Interviewer: The target is thioredoxin-dependent peroxiredoxin: MSRPSEGEPAPHFELTADDGSPVSNESLAGKRYVLYFYPKDDTPGCTTQACSLRDNFGRVMATGIEVFGVSPDSVKSHVKFREKYGLPYRLLADLGHQVADAFGVWVEKSFAGKTYKGVERSSFIIGPDGRIEHVLARVKPIEHVDLVLEALAS

The starting minibinder is: QPLEPLKEAVEYIENYLKQENPFSDLNDFLVVFDDLFEMLFADEEVKKKVDKEKVKKLINKAAKAVEKGDKEAARKFLEELIEELKKHQ

The predicted pose of the binder on its target:
């Protein structure tokens, strides 16, 4: 249940994207990509994070990287979220939170003394060899795109 | 009997509004109110009784007001949120 470290192989995943296509370690072999885990479609923080990536997408794509958002929401929810905000990248449906759990980001959270399980907002940059190149742990919505761009420039 | 997550959310928002400089940091607002939303709707009884889309809409309106620097509008949307949550107490 811990996050994998930089240099380790990315945990296995195979998820359905909002466009219905399968996306997996195998389908992404040879490519560099970002998996960014977020808690829920269309909340203010998750919307700001997604829109910040959208608004900076030209700079992100100039690096040659693919981007996927991952949350426990359904394919149908992801379609609505992507369409509502015009997101230029695909969203992956982790309905049972199994992929979040494999990446160590399905965690116990607390708010005002109340505990619950949820997605830790974290991002993984995975290289063409399937190994994790960067871990961006516990990111805040506004900071995310700059942290991705910094990681890609380093 | 009041639902505990609703009570905690209302108390949190009321205390948030009593701070000397509420809305001073948009990033903290976004994190906090996403967490509040998650805590509320992790509870099965809240899911059944509370209109999730209306709550999300009020939080989003407050966030947009904070982004624009319109602190009075942000306060009013959070006060509306408090009233909405109290309907189920």
């Amino acid at each position: 249940m811990s996050r994998p470290s930089e240099g380790e192989p990315a945990p296995h995943f195979e998820l359905t994207a909002d466009d219905g296509s399968p996306v997996s370690n195998e389908s992404l072999a040879g490519k560099r990509y970002v998996l960014y885990f977020y808690p829920k479609d269309d909340t203010p923080g998750c919307t700001t994070q997604a829109c910040s990536l959208r608004d900076n997408f030209g700079r992100v794509m100039a690096t040659g990287i693919e981007v996927f958002g991952v949350s426990p929401d359904s394919v149908k929810s992801h379609v609505k979220f992507r369409e509502k905000y015009g997101l230029p990248y695909r969203l992956l449906a982790d309905l049972g939170h199994q992929v979040a759990d494999a990446f160590g980001v399905w965690v116990e959270k607390s708010f005002a003394g109340k505990t619950y399980k949820g997605v830790e907002r974290s991002s993984f940059i995975i290289g063409p060899d399937g190994r994790i190149e960067h871990v961006l742990a516990r990111v805040k919505p506004i900071e995310h795109v700059d942290l991705v761009l910094e990681a890609l420039a380093s | 009997q009041p639902l505990e997550p609703l009570k905690e959310a209302v108390e949190y928002i009321e205390n948030y509004l009593k701070q000397e400089n509420p809305f001073s940091d948009l990033n903290d607002f976004l994190v906090v109110f996403d967490d509040l939303f998650e805590m509320l709707f992790a509870d099965e009884e809240v899911k059944k009784k509370v209109d999730k889309e209306k709550v999300k809409k009020l939080i989003n309106k407050a966030a947009k007001a904070v982004e624009k620097g319109d602190k009075e509008a942000a306060r009013k949307f959070l006060e509306e949120l408090i009233e909405e949550l109290k309907k189920h107490q």

Designer: All structures and binding effects here are computational predictions, not experimental measurements.

Interviewer: If M39->F were adopted in the binder, would it be worth keeping?

Designer: Yes, predicted binding improves. On helix 2, methionine lies against the target's F111, K114 and Y116, and phenylalanine keeps the same neighbours. A rigid ring probably fits those aromatic side chains better than a flexible chain does. This design becomes the parent, the basis for further changes.

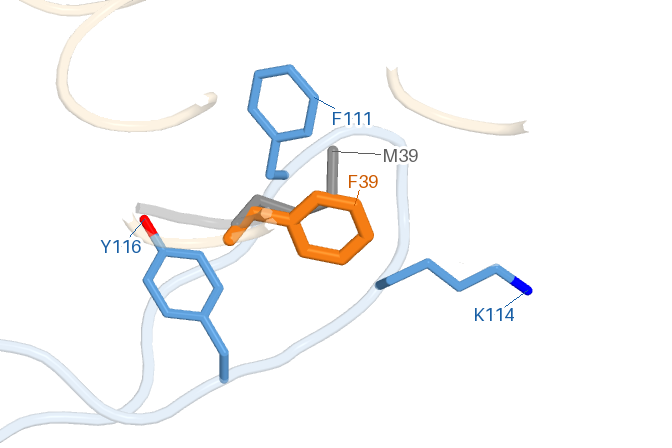
M39->F beside target F111, K114 and Y116, with the old side chain gray, the new one orange and target residues blue. Only one of the repeated predictions is pictured each time, with dashes for its possible hydrogen bonds; the discussion ignores those that don't recur across predictions.

Interviewer: What verdict would you give E8->Y?

Designer: Neutral; modelled binding is flat. Glutamate and tyrosine both reach from helix 1 to the target's K114, and the ring finds no additional partner. The parent keeps E8.

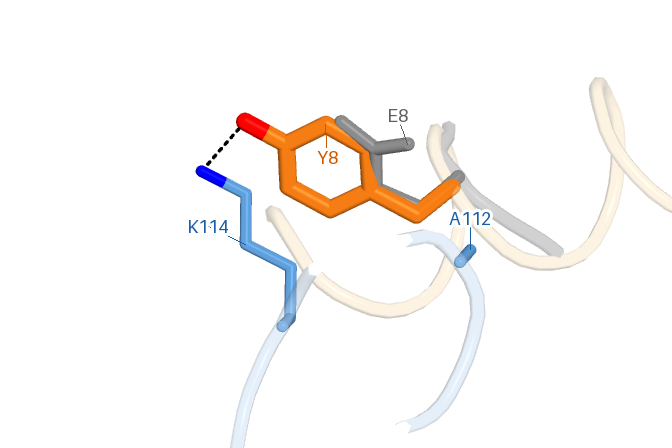
E8->Y with target A112 and K114.

Interviewer: Say D34->W goes into the binder. Gain, loss, or no real change?

Designer: No real change in predicted binding, but the binder sits differently. On helix 2, aspartate hydrogen-bonds to target T43 and the backbone of G45 and C46, and forms a salt bridge with target R121. Tryptophan instead rests against target F111. The new arrangement may compensate for the lost bonds, so this doesn't show that tryptophan fits the original site. D34 stays.

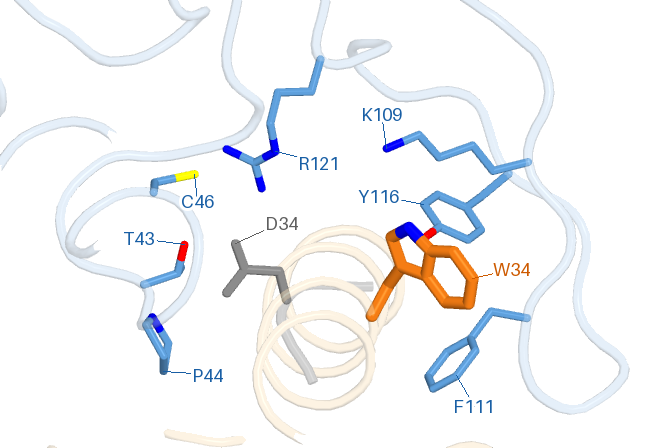
D34->W with target T43, C46, F111 and R121.

Interviewer: Would you classify Y12->I as enhancing, neutral or detrimental?

Designer: Detrimental, with a large predicted loss. Both residues touch target F111 from helix 1, while elsewhere the binder's D34 stops packing against target T43. Branched isoleucine may be a poor substitute for a ring beside phenylalanine, though the contacts hardly explain so large a drop. Y12 stays.

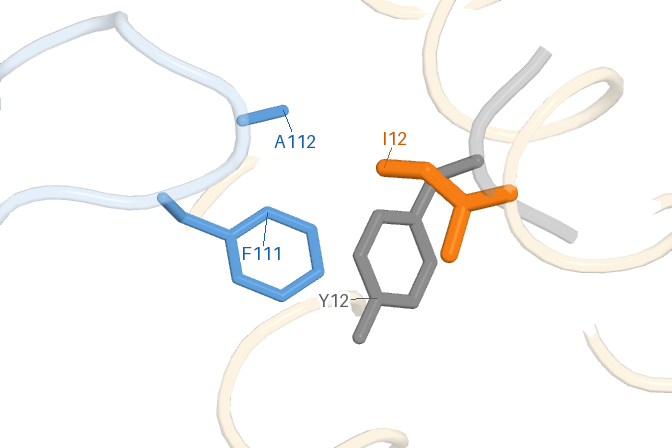
Y12->I with target F111 and A112.

Interviewer: How would you rate D34->P?

Designer: Harmful, according to the prediction. The aspartate's hydrogen bonds and salt bridge disappear, and the binder shifts, placing proline against target F111 and Y116. Proline cannot replace those polar interactions and may also distort helix 2. The parent is unchanged.

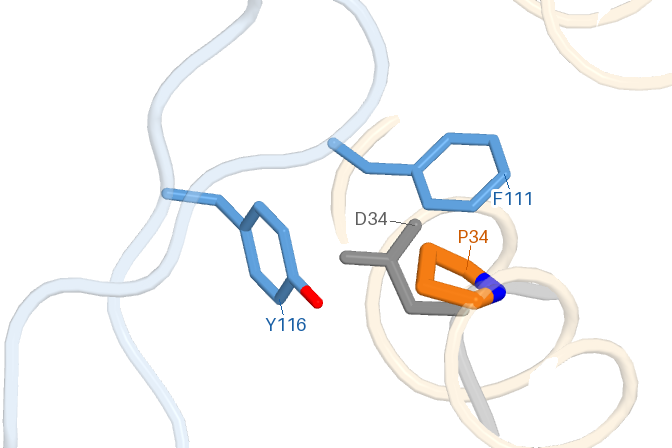
D34->P with target F111 and Y116, the old binder laid onto the new pose.

Interviewer: Does the L30->Q design lose affinity?

Designer: No, it gains predicted affinity. Leucine on helix 2 touches target P44, G45, T48, P141 and I142. Glutamine keeps the P44 contact and hydrogen-bonds to T48, so a smaller footprint does better here. Perhaps leucine sits awkwardly on this partly polar patch. Q30 joins F39 in the parent.

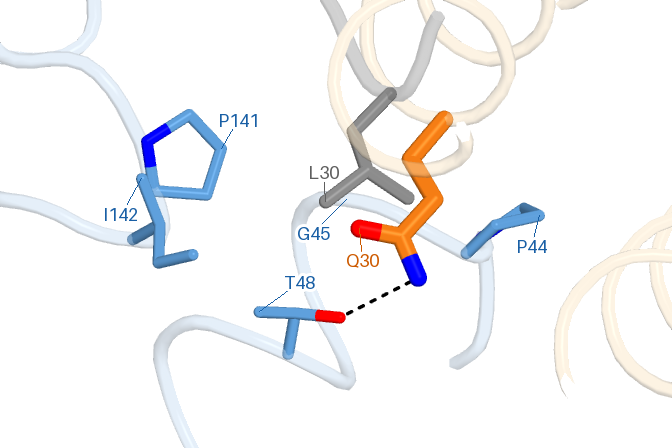
L30->Q with target P44, G45, T48, P141 and I142.

Interviewer: Would V31->I be worth keeping?

Designer: Not especially; computed binding barely changes. Valine on helix 2 already meets target P141. Isoleucine's extra carbon lets it reach target K140 as well, to no evident benefit. V31 stays.

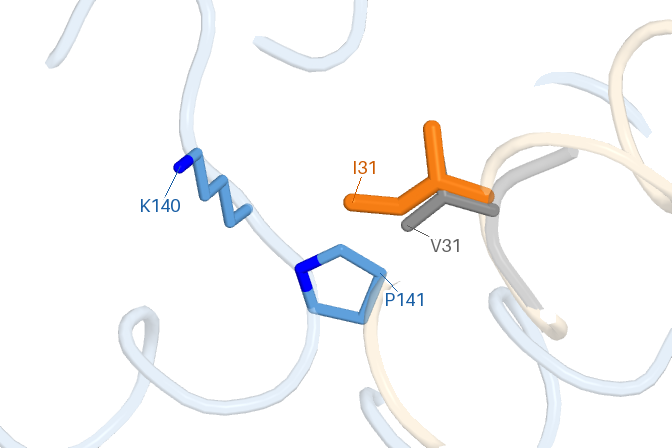
V31->I with target K140 and P141.

Interviewer: What is your verdict on Q30->V?

Designer: Neutral; predicted binding holds level. Valine gives up the hydrogen bond to target T48 and nestles against target P44 and G45. That bond therefore looks dispensable, and the earlier gain may owe more to removing leucine than to adding polarity. The parent retains Q30.

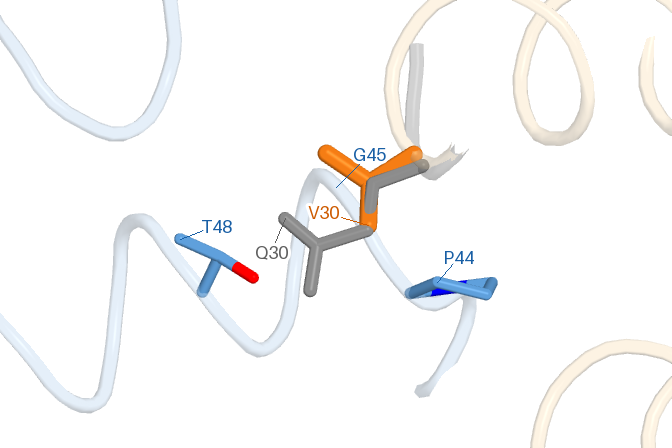
Q30->V with target P44, G45 and T48.

Interviewer: Suppose the binder carries K52->E. Gain, loss, or no real change?

Designer: A predicted gain. In the parent, this helix 4 lysine has no stable partner, and in the starting design it lies near the target's K40, another positive charge. Glutamate forms a salt bridge with that lysine. Elsewhere, binder D35 recovers a salt bridge to target K109, and binder E38 gains contact with target G118 and a hydrogen bond to the backbone of target V119. Matching the charges may help the wider interface settle. E52 is carried forward.

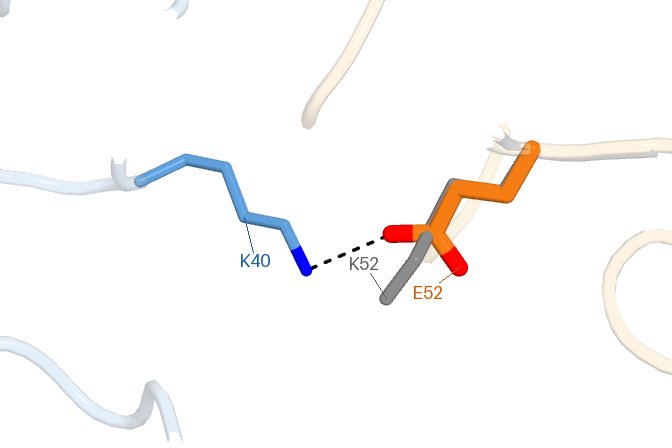
K52->E with target K40.

Interviewer: How would you classify the effect of E8->D on affinity?

Designer: Neutral in the model. The shorter aspartate stays against target K114 and adds a salt bridge to it. Surface charge pairs compete with water and often yield little, which may be the case here. E8 remains.

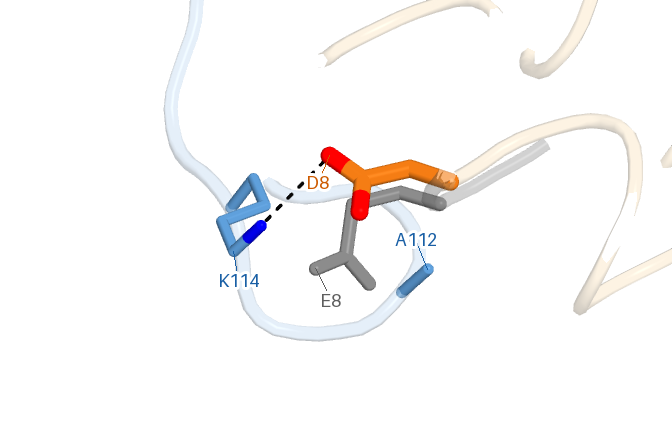
E8->D with target A112 and K114.

Interviewer: How does F39->Y rate?

Designer: Neutral, most likely, for predicted binding. Tyrosine lies against target F111, K114 and Y116 just as phenylalanine does, and its hydroxyl gains no bond to the target. The ring seems to be what counts. F39 stays.

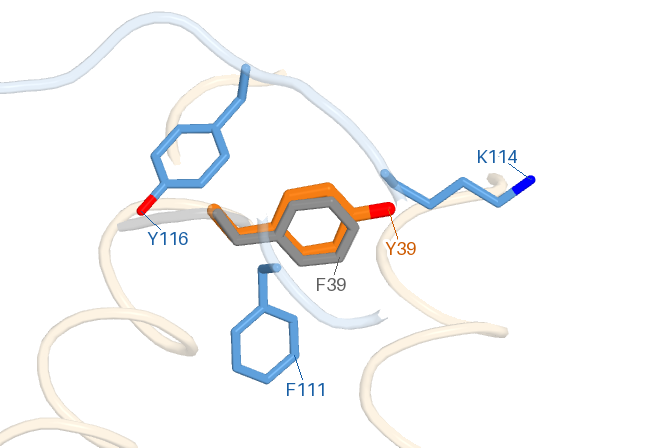
F39->Y with target F111, K114 and Y116.

Interviewer: Does N21->G cost any affinity?

Designer: No, affinity is expected to be preserved. Neither residue makes lasting contact with the target from this binder loop. Binder D34 regains a contact with target P44, without apparent advantage. The parent keeps N21.

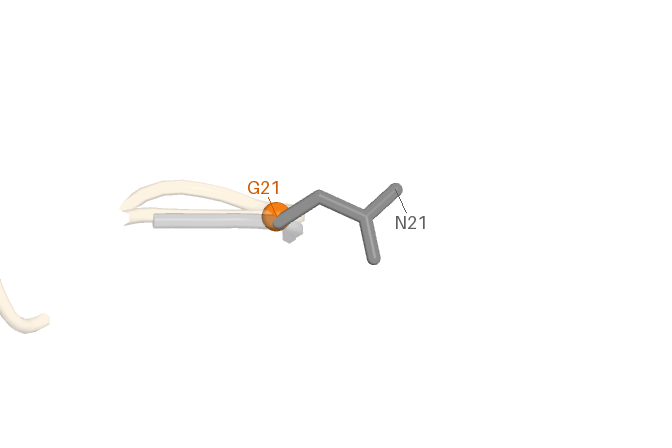
N21->G, with no target residue close enough to be drawn.

Interviewer: Is Q30->N worth adopting?

Designer: Not especially; modelled binding hardly moves. Asparagine is a carbon shorter, yet still touches target P44 and hydrogen-bonds to target T48. Either amide appears to fit, and Q30 stays.

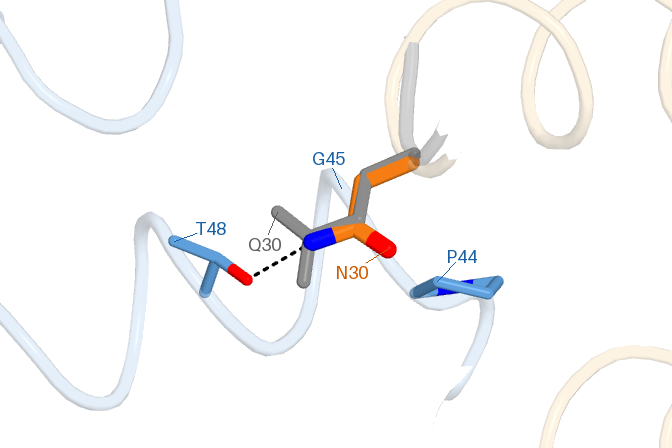
Q30->N with target P44, G45 and T48.

Interviewer: What verdict does E38->R get?

Designer: Unfavourable; predicted binding falls sharply. From helix 2, glutamate forms a salt bridge with target K109 and hydrogen-bonds to target Y116 and the backbone of V119. Arginine still touches target P39 and Y116, but loses those bonds and the contact with G118. A positive hydrogen-bond donor probably cannot serve a site suited to a negative acceptor. E38 stays.

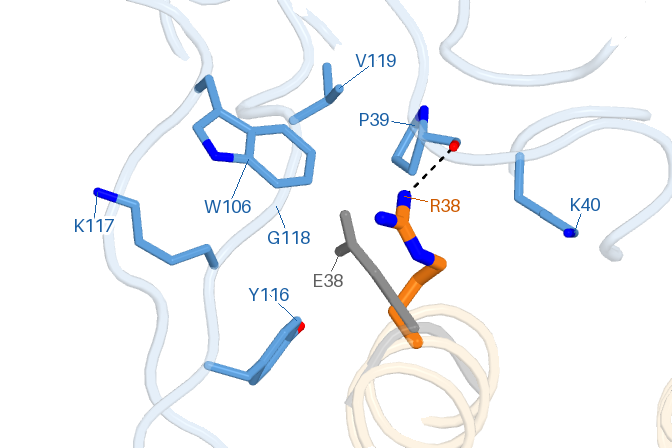
E38->R with target P39, Y116, G118 and V119.

Interviewer: Say Y12->R is introduced. Does binding rise, fall or hold?

Designer: It is predicted to fall. Arginine still meets target F111, but other contacts shift. Binder Q30 gains packing against target G45 and T48, while binder V31, K56 and N60 lose theirs against target P141, T43 and P44, respectively. Together with the isoleucine result, this suggests that position 12 benefits from an aromatic ring. Y12 remains.

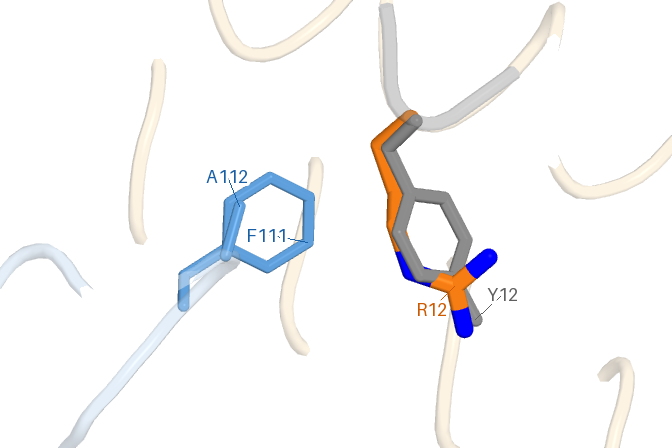
Y12->R with target F111 and A112.

Interviewer: Is D34->S enhancing, neutral or detrimental?

Designer: Detrimental to computed affinity. Serine keeps a hydrogen bond to the target's G45 backbone, but loses those to T43 and C46 and the salt bridge to R121. Binder D35 also loses its bridge to target K109, and binder E38 its links to target G118 and V119. A small, neutral hydroxyl apparently cannot hold the network that a carboxylate supports. D34 stays.

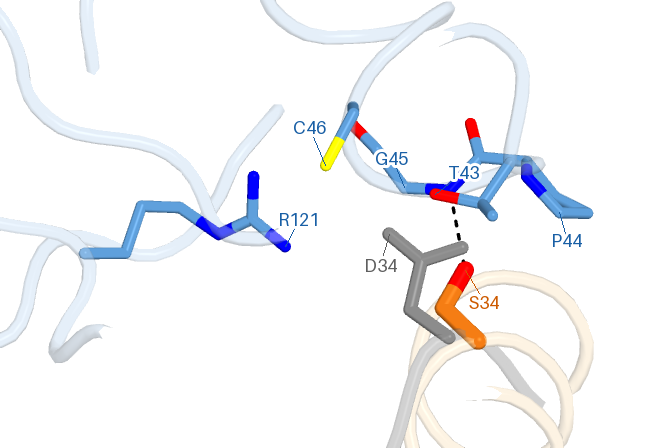
D34->S with target T43, P44, G45, C46 and R121.

Interviewer: Which design is best overall?

Designer: The one carrying L30->Q + M39->F + K52->E, which is predicted to bind far better than the start and has a confidently modelled interface.

Its sequence is: QPLEPLKEAVEYIENYLKQENPFSDLNDFQVVFDDLFEFLFADEEVKKKVDEEKVKKLINKAAKAVEKGDKEAARKFLEELIEELKKHQ

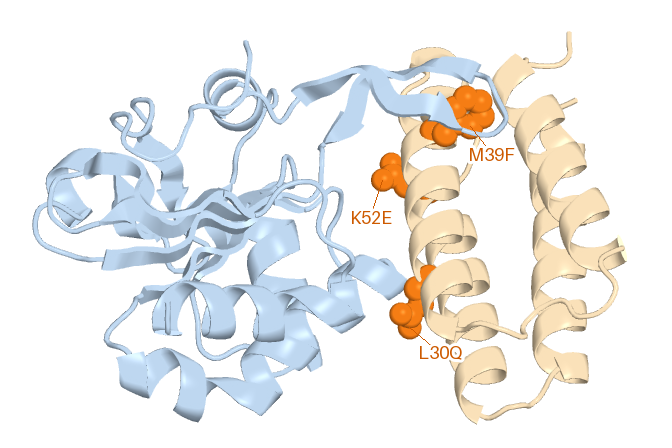
The whole final complex, with the target pale blue, the binder pale orange and the side chains that differ from the start as orange spheres.

Interviewer: What does this target want from a binder?

Designer: The predictions favor an interface built on helix 2, with well-placed acids and aromatic rings. Binder D34 engages the target's T43, G45, C46 and R121, while binder E38 engages its K109, Y116 and V119. From helix 4, binder E52 complements target K40. Around target F111, the preference is for tyrosine at binder position 12 and phenylalanine or tyrosine at 39. At binder position 30, beside target P44, glutamine does better than leucine, and asparagine or valine serves about as well as glutamine.

The predictions argue against reversing the binder's charge at 38, replacing its ring at 12 with isoleucine or arginine, or putting serine or proline at 34, where tryptophan breaks even but alters the pose. The changes at binder positions 8, 21 and 31 make little difference, so an extra contact alone is no reason to expect tighter binding.